Researcher: The target is general transcription and DNA repair factor IIH subunit TFB5.

Target sequence: MVNAIGGVLIECDPAIKQFILFLNKKHGNRIVLFDLDETHIFVEENQTELIQQELDKLIEENAYTCNQQK

Starting binder sequence: SYVRQFRILKRIIARNMRELGAPPPFNDEEDPEFSSDEALLAEIARLIAISEAVYNEYASGKSKKASKKATKRTLRRLKNIIELLKLLYAAVAN

A model of the two together, with the target as the first chain:
């Protein structure tokens, strides 16, 4: 069991959370560490840049925002 | 801060307990303050113990309430939060 926290807690709308879960499946389940509730998800720290890039593409078309916690 | 992370996890775990039909045996509307890392560690450990007890009770199938799919998902989320609390404990202890 790893004792160090190597992830980032993301708070976001349920729609954004489903998008992140979709990205996770697309990337071989290498992004999401833990599903916590409808608006909270814990993701790999080294994947936050990928998530942001994919959200920026989506936001460019839909003007959507997401809060992250570290 | 570790205290902020604890507060967030406590609120999330209380939400999952309510979804199981298990009212949390703690007040999740208060934001406790801690005078030391030792006090925080004690509260993290207490929350872990409480949460594991609820998990074990509902995972054994003693509850008759929620649908099987919703209960399974919520139990998985509860287990995930317990794991995160253990990681937080280790981080504060270092």
């Amino acid at each position: 069991m790893v004792n160090a926290i190597g992830g980032v807690l993301i708070e976001c709308d349920p729609a954004i959370k489903q998008f992140i879960l979709f990205l996770n499946k697309k990337h071989g389940n290498r992004i999401v560490l833990f599903d916590l509730d409808e608006t909270h998800i814990f993701v790999e720290e080294n994947q936050t840049e990928l998530i942001q890039q994919e959200l920026d593409k989506l936001i460019e078309e839909n003007a959507y925002t997401c809060n992250q916690q570290k | 801060s570790y205290v902020r992370q604890f507060r967030i996890l406590k609120r999330i775990i209380a939400r999952n307990m309510r979804e199981l039909g298990a009212p949390p045996p703690f007040n999740d509307e208060e934001d406790p303050e801690f005078s030391s890392d030792e006090a925080l560690l004690a509260e993290i450990a207490r929350l872990i113990a409480i949460s594991e007890a609820v998990y074990n009770e509902y995972a054994s199938g003693k509850s008759k309430k929620a649908s099987k799919k919703a209960t399974k998902r919520t139990l998985r989320r509860l287990k995930n939060i317990i794991e995160l609390l253990k990681l937080l404990y280790a981080a504060v202890a270092n």

Modeller: All structures and binding effects here are model predictions, and experiments could show something different.

Researcher: The first step is I81A, in the binder's fourth helix. What happens?

Modeller: The design is far more likely to bind, by the model. The starting binder has no reliable placement, whereas this one settles with A81 grazing target L36. A smaller side chain may let the helix approach more closely. This becomes the baseline.

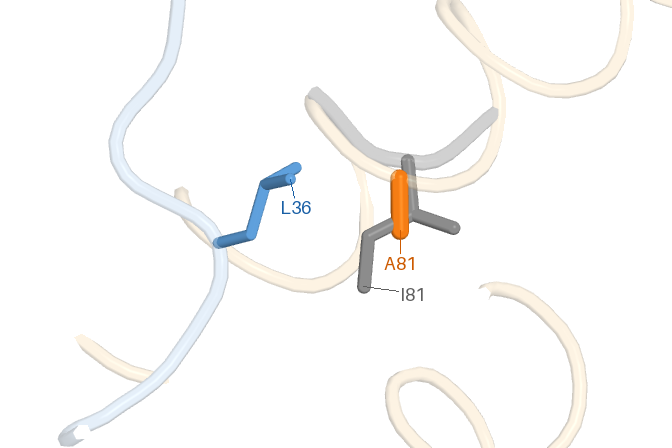
Binder change I81A beside target L36, with the old side chain gray, the new one orange and target residues blue. The close-ups each come from a single predicted structure, whose polar contacts are dashed; the discussion ignores those that don't recur across predictions.

Researcher: What about I12Y, in the first helix, with A81T?

Modeller: Predicted binding is much weaker, and the baseline stays. Binder I12 normally rests against target L36, D37 and H40, but the variant has no dependable pose. Both replacements add bulk and a hydroxyl near target L36, so either could be responsible.

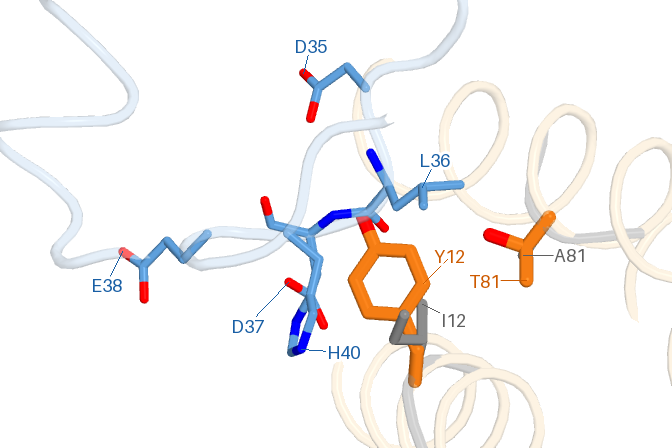
I12Y and A81T overlaid on the baseline pose, with target D35, L36, D37, E38 and H40.

Researcher: And R15Q with L84R?

Modeller: Predicted affinity decreases sharply, with no clear docking, so neither is kept. Binder R15 forms salt bridges with target D37 and E38 and a hydrogen bond to T39, while binder L84 nestles against target F34, L36 and F42. The pair removes a positive charge beside acidic residues and puts one into a greasy patch, both plausibly costly.

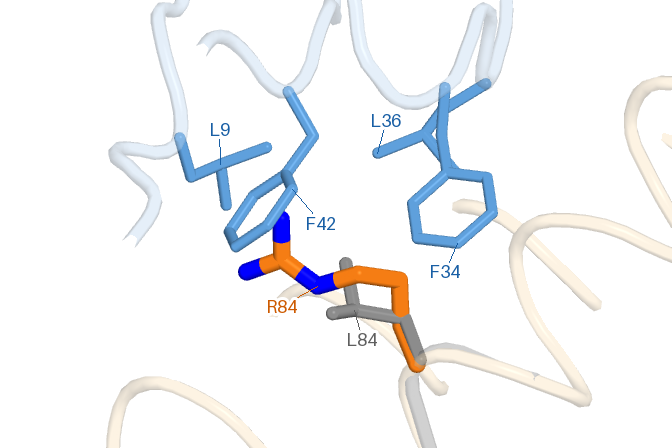
L84R overlaid on the baseline pose, with target L9, F34, L36 and F42.

Researcher: How does R15K with T71R fare?

Modeller: Predicted binding is essentially unchanged, and the baseline stands. Binder K15 still lies against target D37, though without arginine's salt bridges or hydrogen bond. Binder position 71, in a loop, makes no lasting target contact either way. Binder L87 picks up target F34, which might offset the losses.

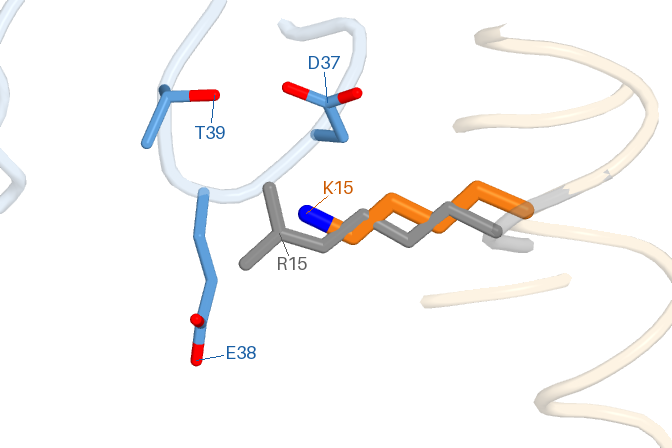
R15K beside target D37, E38 and T39.

Researcher: What do R77V and N80M do in the fourth helix?

Modeller: They make the design much less likely to bind, by the model, and are dropped. Binder R77 lies along target D35, L36 and D37, with a salt bridge to D35. Binder N80 touches target F34 and hydrogen-bonds to the backbone of D35. Neither hydrophobic replacement can supply those polar links, which may be why no convincing pose remains.

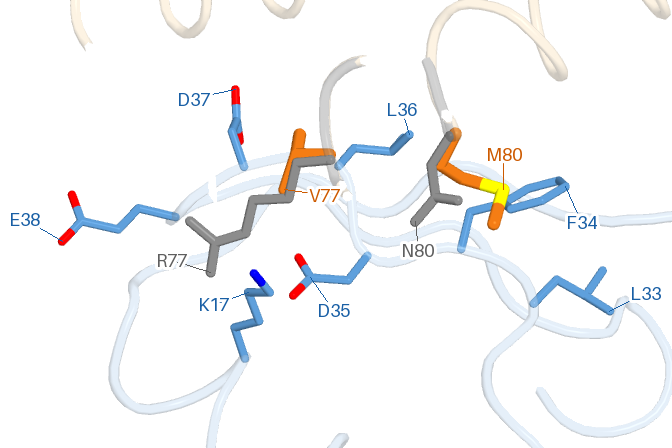
R77V and N80M overlaid on the baseline pose, with target K17 and L33 through E38.

Researcher: Suppose the changes are R77L and L84M?

Modeller: Predicted affinity decreases steeply and the placement becomes uncertain, so the baseline holds. Leucine cannot pair with target D35 as arginine does, and flexible methionine may fit target F34, L36 and F42 less well than branched leucine. The two effects cannot be separated.

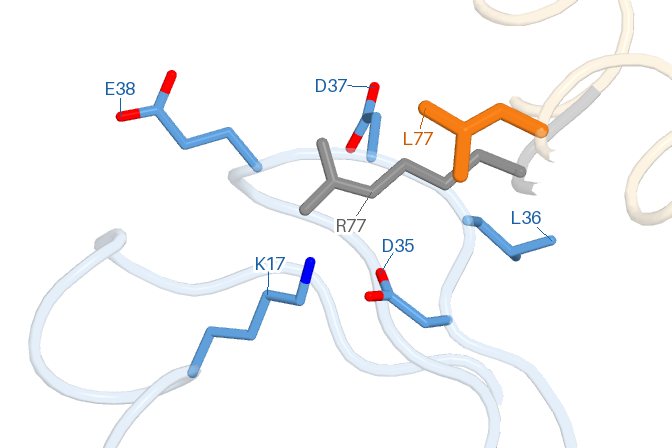
R77L beside target K17, D35, L36, D37 and E38.

Researcher: What about R77Q with L88M?

Modeller: Predicted binding is stronger, and both enter the baseline. Binder Q77 still lies along target D35, L36 and D37, trading the salt bridge for a hydrogen bond to D35. Being neutral, it also avoids arginine's likely repulsion from nearby target K17. Binder M88 brushes target I5, where leucine had no steady contact, and binder L87 gains target F34. Either change could supply the benefit.

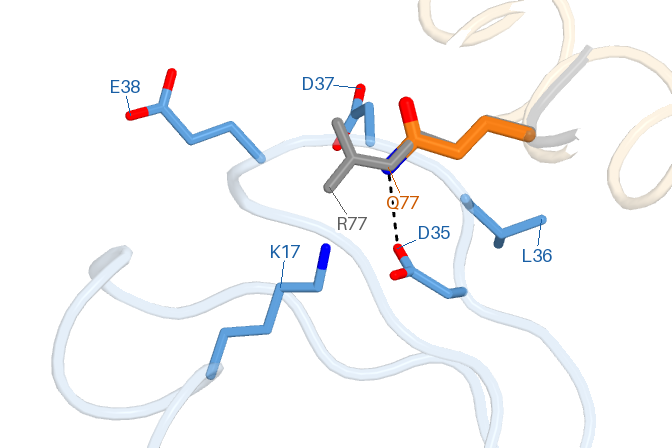
R77Q beside target K17, D35, L36, D37 and E38.

Researcher: And I12Y paired with N80I?

Modeller: By the model, this variant is far less likely to bind. It finds no reliable pose and is set aside. Tyrosine may crowd target L36, D37 and H40, while isoleucine lacks the amide with which binder N80 can hydrogen-bond to the backbone of target D35.

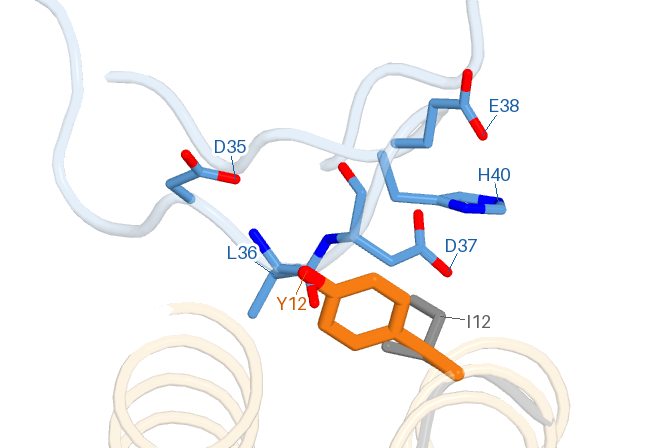
I12Y overlaid on the baseline pose, with target D35, L36, D37, E38 and H40.

Researcher: What comes of Q77H and E83F?

Modeller: Predicted affinity decreases greatly, so both are discarded. Binder H77 keeps the hydrogen bond to target D35 but loses contact with D37. Binder F83 touches target F34, as glutamate did, while binder L87 loses that ring. Binder Q5 gains packing and a backbone hydrogen bond with target M1. These modest shifts do not fully explain so large a drop.

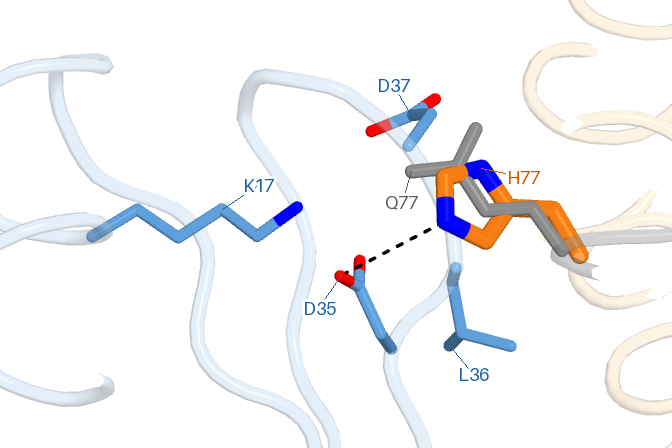
Q77H beside target K17, D35, L36 and D37.

Researcher: How about Q5M and I8T in the first helix?

Modeller: Predicted affinity increases, making this the baseline. Binder Q5 only skimmed target L9, and M5 instead skims target I5 and F42, hydrophobic neighbours that may suit methionine. Binder T8 sits against target L9 just as isoleucine did, and binder L84 loses target L36. The contacts offer no clear reason for the gain.

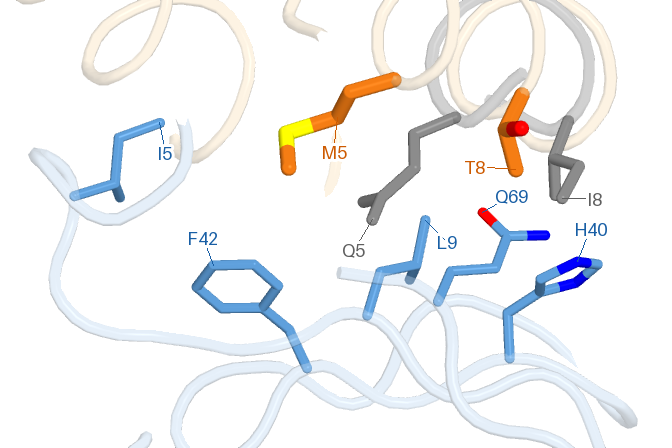
I8T and Q5M with target I5, L9, H40, F42 and Q69.

Researcher: What follows from I12L with R15Y?

Modeller: Predicted binding is far weaker, with no trustworthy pose, and neither carries forward. Leucine branches differently from isoleucine and may sit less well against target L36, D37 and H40. Tyrosine cannot reproduce the salt bridge from binder R15 to target D37.

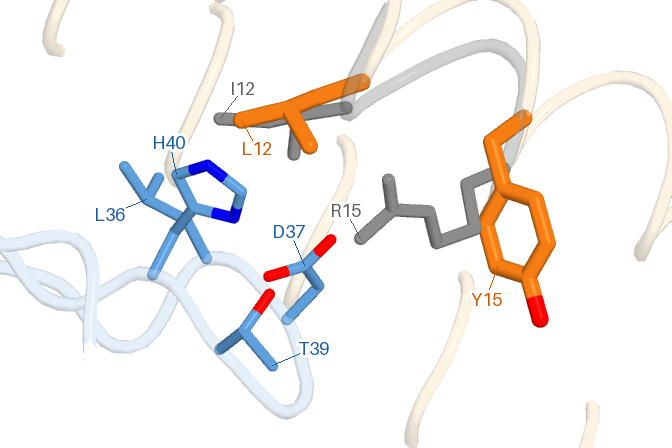
I12L and R15Y with target L36, D37, T39 and H40.

Researcher: And L84Q alone?

Modeller: The design becomes much less likely to bind, by the model, and the baseline stays. Binder L84 now packs against target I5, F34 and F42, whereas the glutamine variant has no settled placement. This single change suggests that the patch needs a hydrophobic partner, probably because a buried amide gives up water without finding hydrogen bonds.

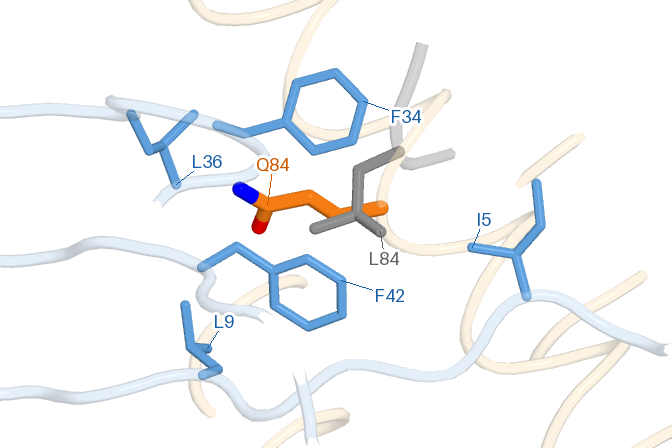
L84Q beside target I5, L9, F34, L36 and F42.

Researcher: What do N80W and A91L give?

Modeller: A large decrease in predicted affinity, so both are left behind. Tryptophan replaces the compact amide that reaches the backbone of target D35, and leucine enlarges binder A91, which just grazes target A4 and I5. Crowding at either site could account for the loss of a defined pose.

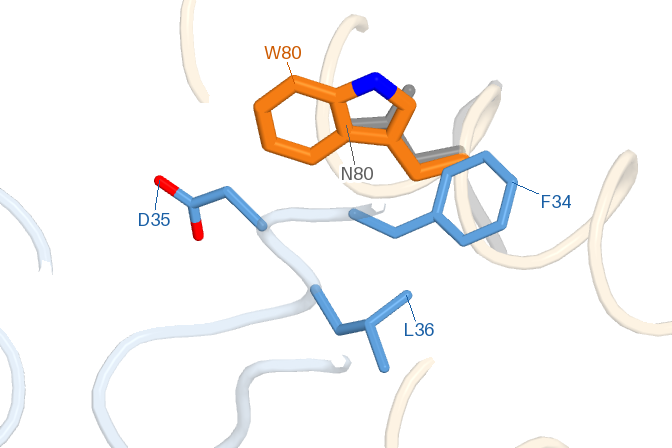
N80W overlaid on the baseline pose, with target F34, D35 and L36.

Researcher: What about the neighbouring changes E83D and L84F?

Modeller: Predicted binding weakens greatly, and the baseline is retained. Aspartate shortens a side chain that leans on target F34 and is less favorable in a helix. Phenylalanine stays hydrophobic but may be too large against target I5, F34 and F42. Either could explain why the docking becomes uncertain.

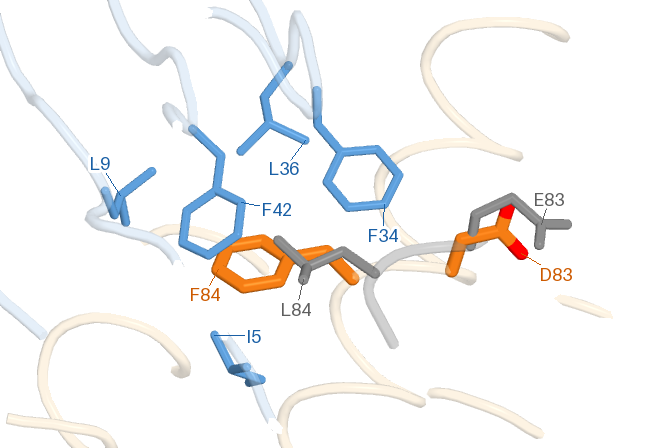
L84F and E83D with target I5, L9, F34, L36 and F42.

Researcher: And R15M with L87I?

Modeller: That pair is far less likely to bind, by the model, and is not adopted. Binder M15 makes no persistent contact, giving up the salt bridge to target D37 and the hydrogen bond to T39. Binder I87 keeps leucine's partners, target I5 and F34. Binder Q77 also loses target D37, and binder L84 loses target I5. The missing arginine seems the likelier cause, though it is not isolated.

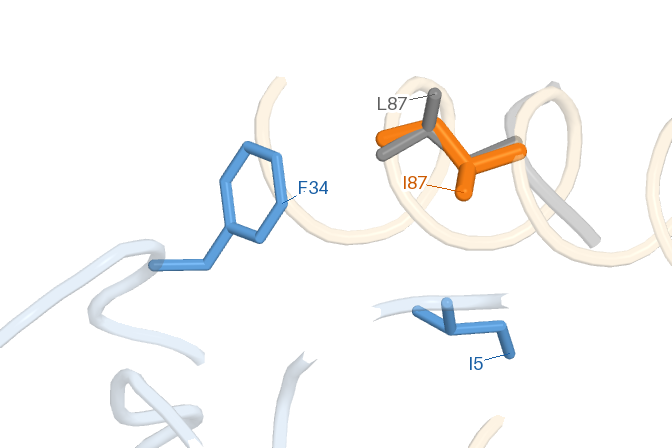
L87I beside target I5 and F34.

Researcher: What does I12Y do by itself?

Modeller: Predicted affinity decreases sharply, leaving the baseline in place. The packing against target L36, D37 and H40 gives way to no dependable pose, presumably because the ring is too bulky. This change could therefore have been enough to sink both earlier pairs containing it, which says little about their partner changes.

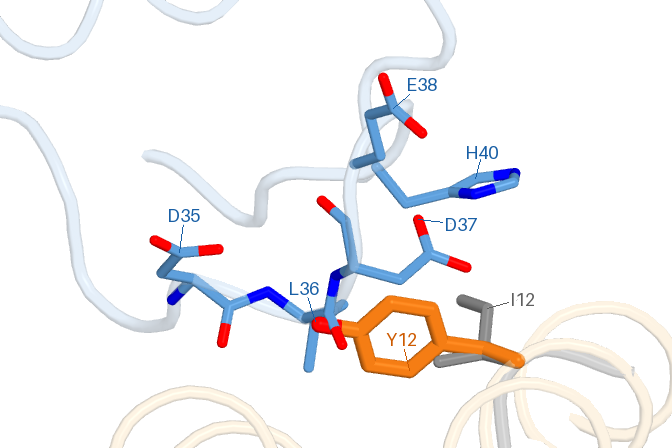
I12Y overlaid on the baseline pose, with target D35, L36, D37, E38 and H40.

Researcher: How does R15K fare alongside A81I?

Modeller: Predicted binding is much weaker, so neither is kept. Binder K15 forms salt bridges with target D37 and E38 but lacks the hydrogen bond to T39. Binder I81 presses on target L36, and binder L84 regains it. However, binder N16 loses its hydrogen bond to the target L36 backbone, and binder Q77 loses target D35. Since lysine was tolerated earlier and trimming I81 helped, I suspect that isoleucine wedges these polar contacts apart.

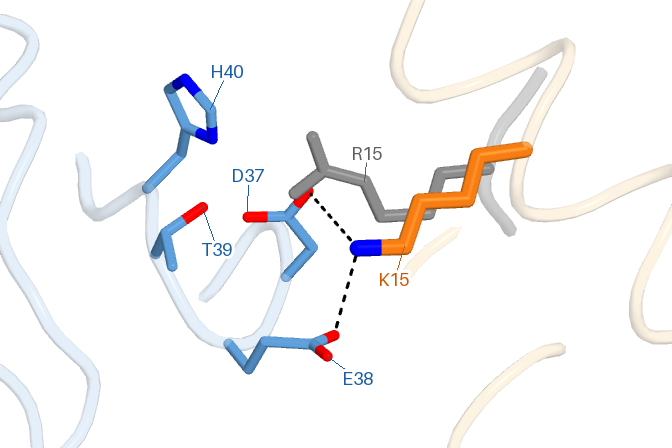
R15K beside target D37, E38, T39 and H40.

Researcher: What happens with L9Q and R15Q on the binder?

Modeller: By the model, it is much less likely to bind, and the baseline holds. The binder docks differently. Its Q9 hydrogen-bonds to target Q18, whereas leucine grazed target L36, and its Q15 has no stable partner. Losing both a hydrophobic touch and the salt bridge to target D37 may release the original arrangement.

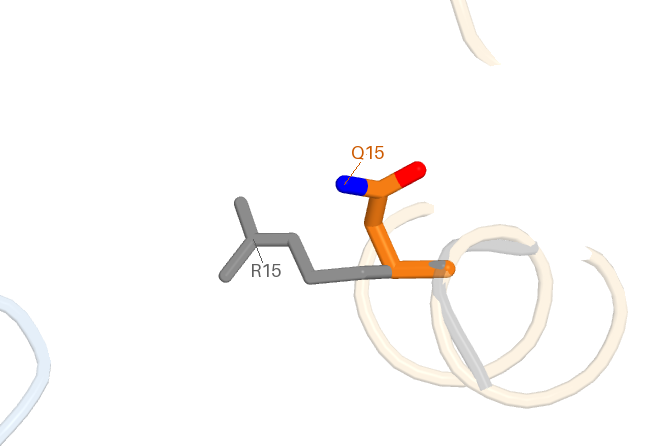
R15Q, with the baseline binder overlaid on the variant's pose and no target residue near enough to draw.

Researcher: And M5F with E83F?

Modeller: Predicted affinity decreases markedly, and both are dropped. Binder F5 packs against target L9 and F42 more fully than methionine did, F83 keeps target F34, and binder L84 regains target L36. Yet binder Q77 loses target D37, L84 loses target I5, and L87 loses target F34. Both E83F variants lose that last contact, hinting that the added ring displaces binder L87.

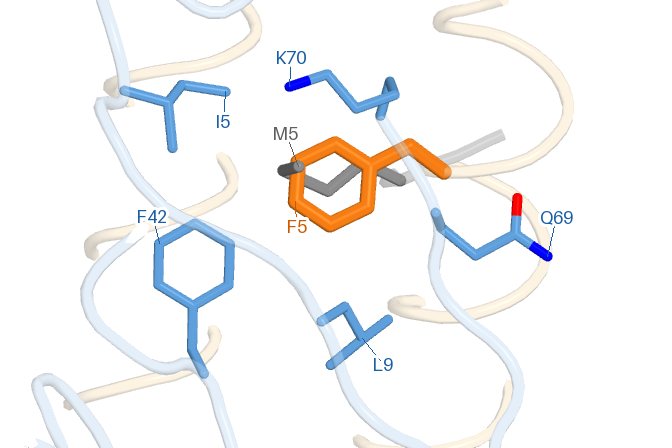
M5F beside target I5, L9, F42, Q69 and K70.

Researcher: Which design is best overall?

Modeller: The one carrying Q5M, I8T, R77Q, I81A and L88M. Its predicted binding is far stronger than the starting binder's, and its modelled interface is confident.

Final binder sequence: SYVRMFRTLKRIIARNMRELGAPPPFNDEEDPEFSSDEALLAEIARLIAISEAVYNEYASGKSKKASKKATKRTLRQLKNAIELLKLMYAAVAN

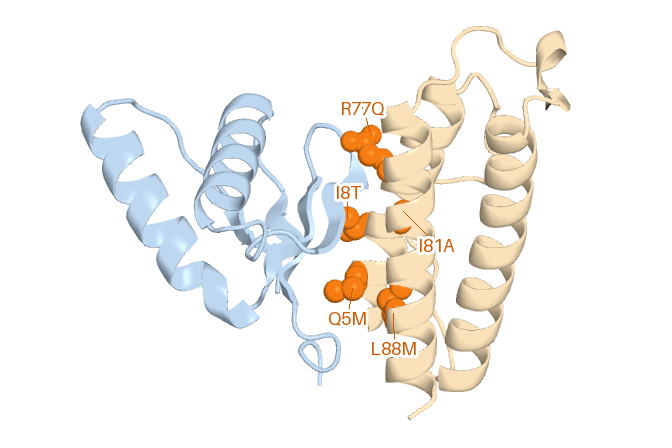
The final complex, with the target pale blue, the binder pale orange and side chains that differ from the start as orange spheres.

Researcher: What does this target want from a binder?

Modeller: The predictions favor two helices covering a hydrophobic patch and the acidic strand beside it. Binder L84 and L87 supply aliphatic packing against target I5 and F34, with L84 also reaching F42. Binder I12 fits against target L36, D37 and H40, while binder position 81 does best as a small alanine. Around the edge, binder Y2, T8 and E83 touch target V2, L9 and F34, respectively.

Along the strand, they favor polar side chains. Binder Q77 hydrogen-bonds to target D35 without placing a positive charge near target K17. Binder N16 and N80 hydrogen-bond to the backbone of target L36 and D35, respectively. Binder R15 pairs with target D37 and T39, and only lysine, also positive, is tolerated in its place, in one pairing.

The clearest things to avoid on the binder are tyrosine at 12, a polar side chain at 84 and isoleucine at 81. Paired changes also argue, less firmly, against hydrophobic residues at 77 or 80, a neutral residue at 15 and phenylalanine at 83.